# Mutating a nanobody against a Desulfobotulus anti-sigma factor antagonist

The target was an anti-sigma factor antagonist from Desulfobotulus, possibly one domain of it: MLDIRRQNINQVEILHLQGVLNAETSPLLEEVLQQISQMPLPMVLLCVEDLEYISSAGMGCFIGAIGSIRKKGGDLRFAGMQPRVKRIFTLLDMEDFFPQFDSMEKGLASFSEGQ

The starting nanobody, numbered sequentially along the chain: QVQLQESGGGLVQAGGSLRLSCAASGTTLSLGVTGWYRQAPGKERELVASIGIFGRTKYADSVKGRFTISRDNAKNTVYLQMNSLKPEDTAVYYCAVLTLPPGGGVGLVIYWGQGTQVTVSS

In silico complex, binder last:
């Protein structure tokens, strides 16, 4: 089960993910990110403090989404990544490609510095 | 079932070139870190080159400038172009990928190929 709560603050699309991101649930996230990527300047913050597990399909979802978003000059950033998930990103040599922040507030603020 | 199949090894004279291929099934190489490793007789297996999800490459000092790793995502295949080969490059070359297991496992795993022999004669 994956629950996605969505809000917009200062033109940043904030997505709160809760539960499991796998092959059965990743289509839900893909649809939301595809909609956001059609915006003129898609700025997305994924709040993942309640995401305990990520599968190969879930990883593919993030990799596909950030590429599309960056082609439009936007970005996809993370807040609240749990240590286990963060370690997977590090071991897969992805830490430099996905901006990560300790909290939603810091993640949201990061878009103001580059804007 | 994840399988990695190496090919392209063989016998070559010093100064020559070979291109190794690693074709994968059951896993997507662009969702992991793929590497070429080699093991000479009586020595430990060592990393030669690796390519990450976004294409960042790393090389052992002993092969920098002579070897190039690349990936063809459409063919799900990783290559090692080996130029200016030396007798010291003689080894069994293995392909490996560090990745999340297909089907939803809970941690990173390494899948290994069976290896291909490269022999460089003087």
């Amino acid at each position: 089960m994956l629950d996605i709560r969505r809000q917009n603050i200062n033109q940043v699309e904030i997505l709160h993910l809760q539960g499991v991101l796998n092959a059965e649930t990743s289509p839900l996230l893909e649809e939301v990110l595809q909609q956001i990527s059609q915006m003129p300047l898609p700025m997305v913050l994924l709040c993942v403090e309640d995401l305990e597990y990520i599968s190969s399909a879930g990883m593919g979802c993030f990799i596909g989404a950030i590429g599309s978003i960056r082609k439009k000059g936007g970005d996809l950033r993370f807040a609240g990544m749990q240590p286990r998930v963060k370690r997977i990103f590090t071991l897969l040599d992805m830490e430099d490609f996905f901006p990560q922040f300790d909290s939603m507030e810091k993640g949201l603020a990061s878009f103001s510095e580059g804007q | 079932q994840v399988q990695l199949q190496e090919s392209g090894g063989g016998l070559v004279q010093a100064g020559g070139s070979l291109r190794l291929s690693c074709a994968a099934s059951g896993t997507t190489l662009s969702l992991g870190v793929t590497g070429w490793y080699r093991q000479a007789p009586g020595k430990e297996r060592e990393l030669v080159a690796s390519i990450g999800i976004f294409g960042r490459t790393k090389y052992a000092d002993s092969v920098k400038g002579r070897f190039t790793i690349s990936r063809d995502n459409a063919k799900n295949t990783v290559y090692l172009q080996m130029n200016s080969l030396k007798p010291e490059d003689t080894a069994v070359y293995y392909c490996a990928v560090l990745t999340l297991p297909p089907g939803g496992g809970v941690g990173l795993v390494i899948y290994w190929g069976q290896g291909t022999q490269v022999t460089v004669s003087s």

All structures and binding outcomes here came from computation, and none was measured.

## 1. F54Y and L98F

This pair was predicted to impair binding severely. The nanobody's Phe54, in CDR2, had rested against the target's Ile63, Met94, Phe97 and Phe98, while Leu98 in CDR3 only grazed the target's Leu91 and Leu92. The mutant could not be placed reliably. Tyrosine's hydroxyl may suit such oily surroundings poorly, but either mutation could have been responsible.

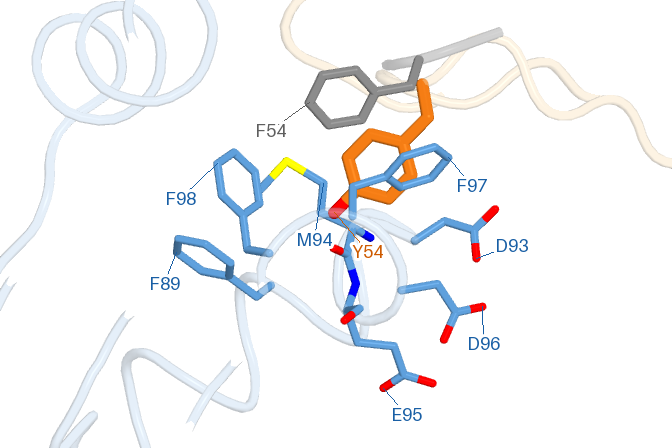
F54Y laid onto the earlier pose near the target's Met94, Phe97 and Phe98, with the old side chain gray, the new one orange and target residues blue. The close-ups each come from a single predicted structure, whose polar contacts are dashed; the text goes by what most predictions agree on, which may be fewer bonds.

## 2. L98F

On its own, L98F also impaired predicted binding, though less than the pair had. Leucine's light touch on the target's Leu91 and Leu92 gave way to an uncertain binding mode, perhaps because a rigid ring did not fit. The milder loss suggested that F54Y had added harm in the first mutant.

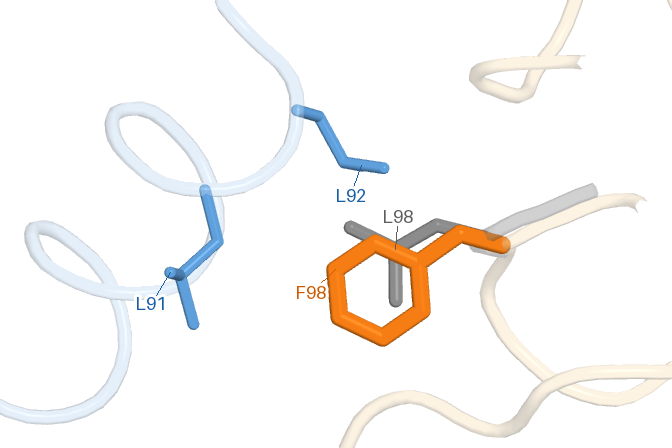
L98F beside the target's Leu91 and Leu92.

## 3. R56N and L100R

Together, these were predicted to weaken binding greatly. Arg56 in CDR2 had formed salt bridges with the target's Asp93 and Asp96, and Leu100 in CDR3 had leaned on the target's Ser56, Met59 and Ile88. No dependable pose emerged. One mutation removed a complementary charge and the other put a charge on a largely nonpolar patch, so both were plausible causes.

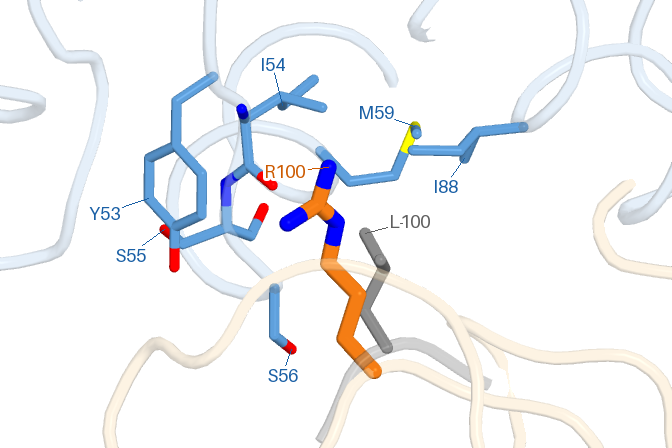
L100R overlaid on the earlier pose, near the target's Ser56, Met59 and Ile88.

## 4. F54K

Predicted binding fell sharply with F54K, and the model found no convincing arrangement for the complex. Lysine replaced the ring that had met the target's Ile63, Met94, Phe97 and Phe98. A charged, flexible chain was probably a poor substitute in this hydrophobic cluster, even with acidic target residues nearby.

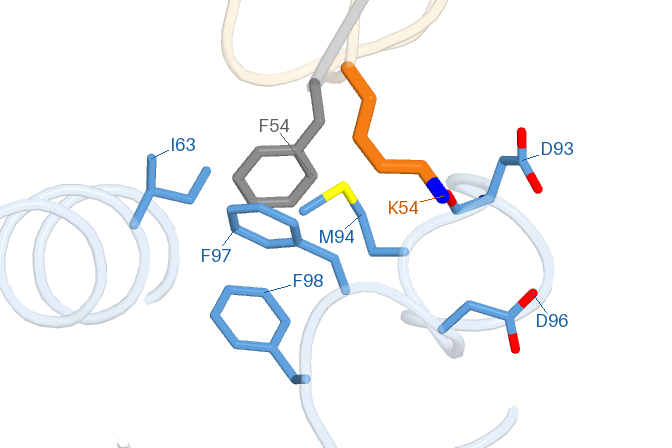
F54K with the target's Ile63, Met94, Asp96, Phe97 and Phe98.

## 5. G104A

G104A left predicted binding essentially unchanged, and the starting design remained the running best. The backbone of Gly104 in CDR3 had hydrogen-bonded to the target's Tyr53, which alanine only brushed. The nanobody's Val106 also lost Tyr53, and its Leu31 lost the target's Gly60, while Leu100 gained the target's Ser55. Either these shifts balanced or the hydrogen bond contributed little.

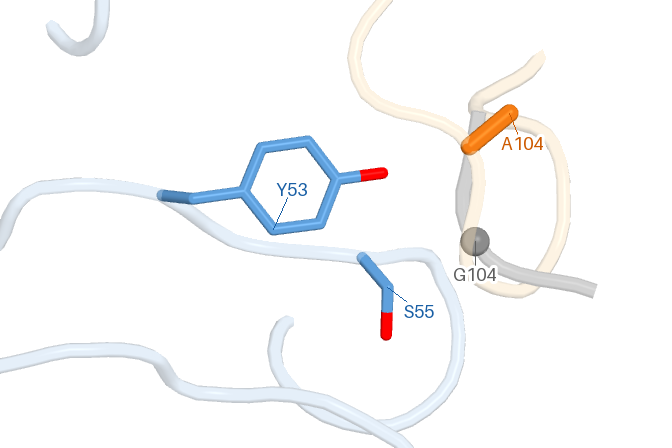
G104A near the target's Tyr53 and Ser55.

## 6. F54G and R56G

The double glycine mutant was predicted to impair binding drastically and had no trustworthy pose. It stripped CDR2 of both the ring against the target's hydrophobic cluster and the charge paired with the target's Asp93 and Asp96. Glycines may also have loosened the loop, and these effects could not be separated.

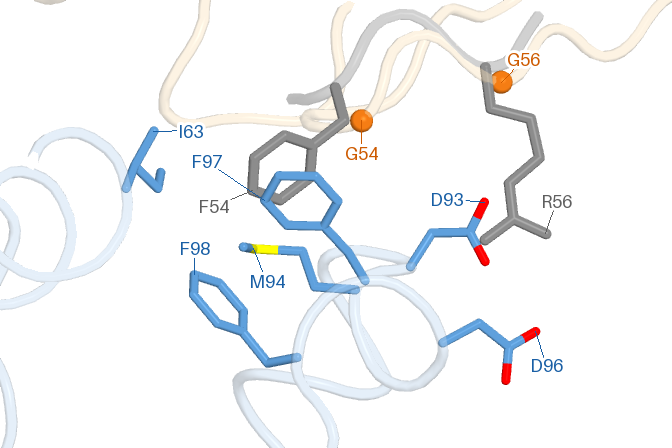
F54G and R56G facing the target's Asp93, Met94, Asp96 and Phe97.

## 7. L100V

Shortening Leu100 to valine was predicted to impair binding. Leucine had reached the target's Ser56, Met59 and Ile88, whereas the mutant's placement was unclear. Valine is also hydrophobic but branches closer to the backbone, so reach and shape probably mattered here along with greasiness.

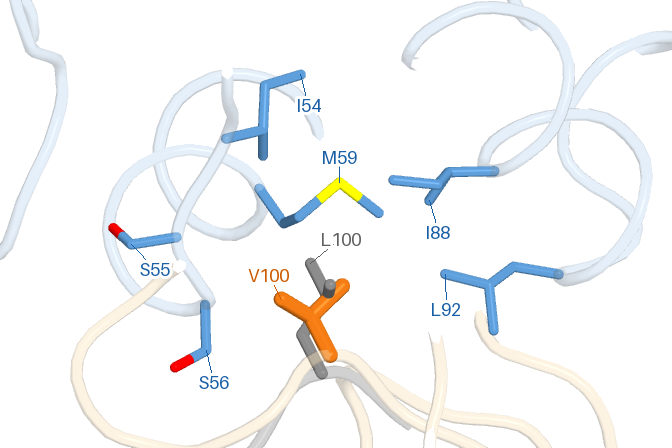
L100V near the target's Ser56, Met59 and Ile88.

## 8. T99Y and G104W

These CDR3 mutations brought a large drop in predicted binding. Thr99 had only skimmed the target's Leu92, and Gly104 had made its backbone hydrogen bond to the target's Tyr53. With no reliable pose, the cause stayed uncertain. Position 104 had tolerated alanine, but two bulky rings may have crowded or reshaped the loop.

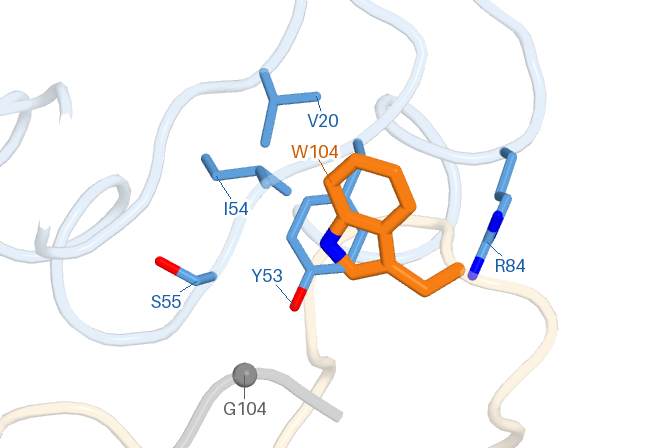
G104W laid onto the earlier pose by the target's Tyr53, Ile54, Ser55 and Arg84.

## 9. G107E

G107E was predicted to improve binding, and this mutant became the running best. Neither glycine nor glutamate at this CDR3 position touched the target consistently, although the nanobody's Leu100 gained the target's Ser55. That contact had also appeared with G104A, without benefit, so it hardly explained the gain. Glutamate may have stiffened the loop or felt a distant attraction to the target's Arg84.

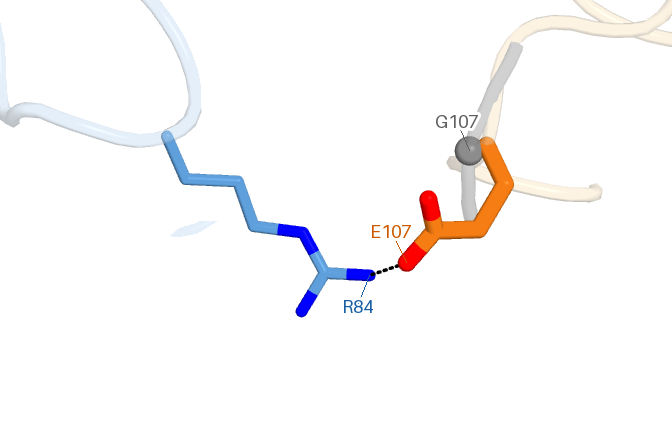
G107E and the target's Arg84.

## 10. F54M

Against the new running best, F54M impaired predicted binding. Methionine kept the target's Phe97 but lost Ile63, Met94 and Phe98. The nanobody's Leu108 also left the target's Ile88, and new contacts from Leu31 to the target's Ser56 and Val106 to the target's Arg84 did not compensate. A slim hydrophobic chain apparently could not cover the cluster as a broad ring did.

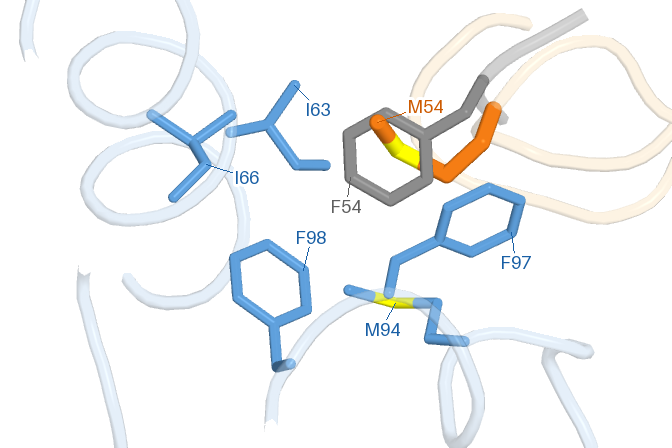
F54M among the target's Ile63, Ile66, Met94, Phe97 and Phe98.

## 11. T99V and L108F

This combination was predicted to impair binding heavily. Thr99 had been at the margin of the target's Leu92, but Leu108, also in CDR3, had nestled against Ile88, Leu91 and Leu92 on a target helix. The mutant yielded no credible pose. Valine is close to threonine in size, making the new ring the likelier suspect, though this pair alone could not show that.

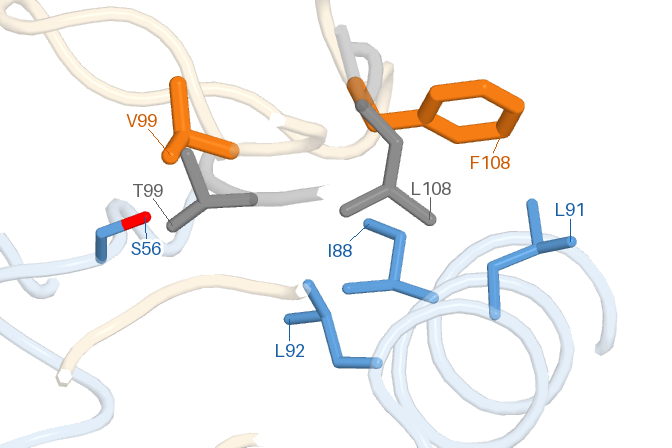
L108F and T99V near the target's Ile88, Leu91 and Leu92.

## 12. L108F

L108F alone also caused a severe predicted loss of binding, so T99V was not needed for the damage. Again the complex could not be modelled with confidence. Leucine's branched tip probably fitted among the target's Ile88, Leu91 and Leu92 in a way that a larger, flat ring could not.

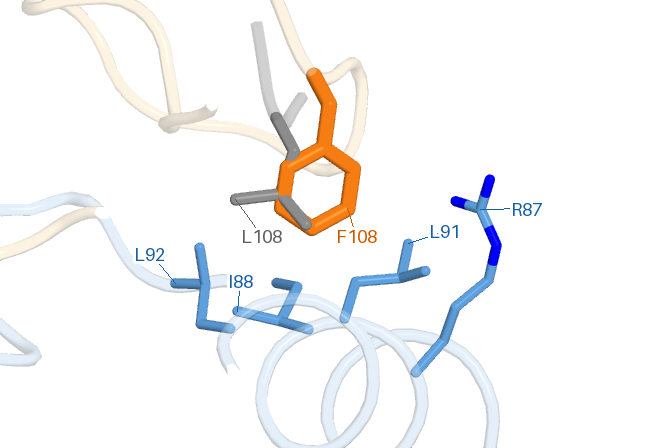
L108F against the target's Arg87, Ile88, Leu91 and Leu92.

## 13. L31F

In CDR1, L31F was predicted to impair binding. Phenylalanine kept leucine's contact with the target's Gly60 and added Ser56. The nanobody's Gly105 gained a backbone hydrogen bond to the target's Ile54, and Val106 reached the target's Arg84, but Leu108 lost the target's Ile88. As with F54M, the interface may have shifted, trading valuable hydrophobic packing for less useful contacts.

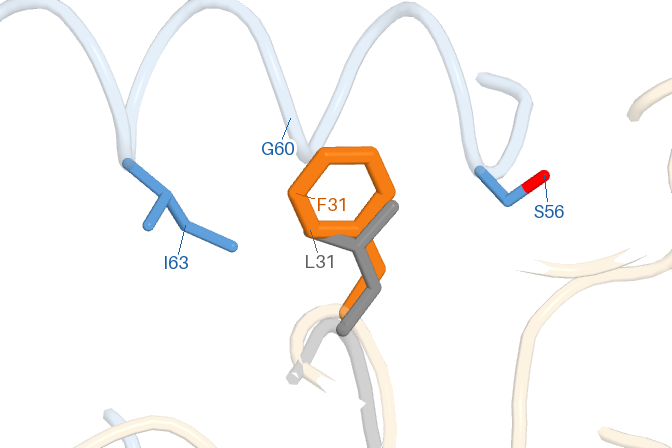
L31F beside the target's Ser56, Gly60 and Ile63.

## 14. I53V and I110E

Predicted binding improved with this pair, which joined G107E in the running best. In CDR2, valine retained isoleucine's contacts with the target's Ile63 and Met94 but gave up Leu92. Position 110 in CDR3 had no lasting contact with the target before or after. The contacts did not explain the improvement, and neither mutation could be credited alone.

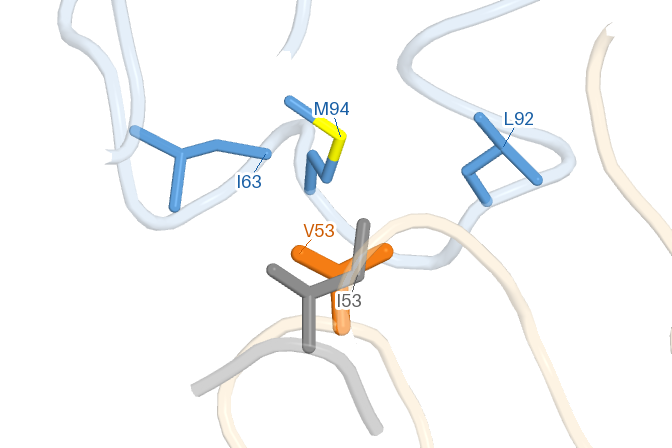
I53V near the target's Ile63, Leu92 and Met94.

## 15. V53P

V53P was predicted to improve binding further and was carried into the running best. Proline kept the target's Met94 and dropped Ile63, while the nanobody's Leu98 settled against the target's Leu92. Proline restricts the backbone, so it may have held CDR2 in a favorable shape. Along with the previous mutant, this suggested that position 53 did not need a long side chain.

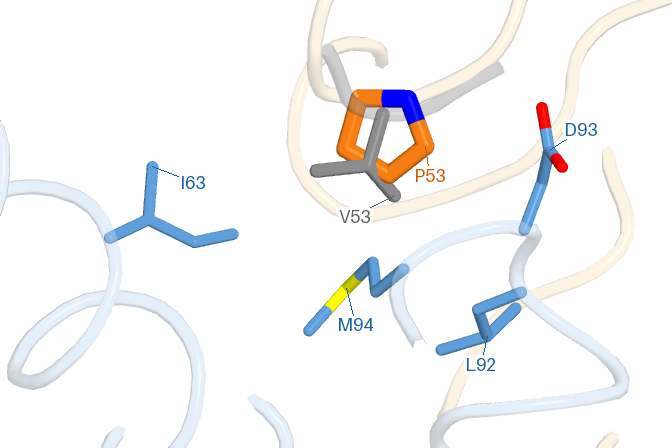
V53P with the target's Ile63, Leu92, Asp93 and Met94.

## 16. S30R and L100I

These two mutations were predicted to impair binding, and neither was kept. In CDR1, arginine merely grazed the target's Ile63, as serine had. Isoleucine at position 100 retained the target's Ser55, Ser56, Met59 and Ile88 but lost the target's Ile54, and Leu98 slipped off the target's Leu92. Like valine, isoleucine branches near the backbone and may have fitted less well, although S30R could have contributed.

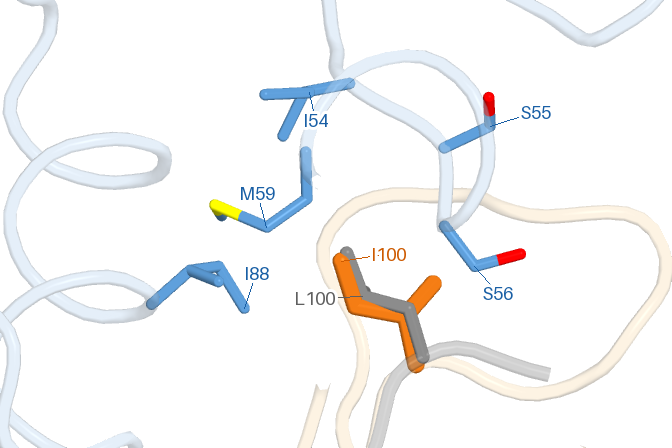
L100I near the target's Ile54, Ser55, Ser56, Met59 and Ile88.

## What this target wants from a binder

The best design overall was mutant 15, carrying I53P, G107E and I110E relative to the start. Its predicted binding was much better than the starting design's, with moderate confidence in the modelled interface.

Its sequence: QVQLQESGGGLVQAGGSLRLSCAASGTTLSLGVTGWYRQAPGKERELVASIGPFGRTKYADSVKGRFTISRDNAKNTVYLQMNSLKPEDTAVYYCAVLTLPPGGGVELVEYWGQGTQVTVSS

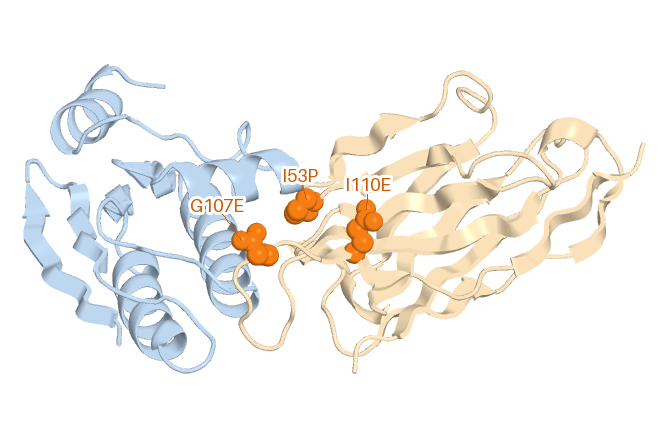
The final complex, with the target pale blue, the nanobody pale orange and the side chains that differ from the start as orange spheres.

The predictions favored a mostly hydrophobic interface with closely matched shapes. In CDR2, that meant phenylalanine at 54 against the target's Ile63, Ile66, Met94, Phe97 and Phe98, with proline at 53 beside the target's Met94. Arg56 supplied a positive charge for the target's Asp93 and Asp96, although it was never mutated alone.

In CDR3, the predictions favored leucine at 100 for the target's Ile54, Ser55, Ser56, Met59 and Ile88, and at 108 for its Ile88, Leu91 and Leu92. The nanobody's Leu98 and Val33 also covered the target's Leu92, while Leu31 met the target's Gly60 and Val106 the target's Tyr53. Glutamate was favored at 107 and at least tolerated at 110, both without steady target contact.

The predictions argued against replacing Phe54, shortening Leu100, or swapping the leucines at 31, 98 and 108 for phenylalanine. They favored keeping those hydrophobic anchors intact and making changes beside them.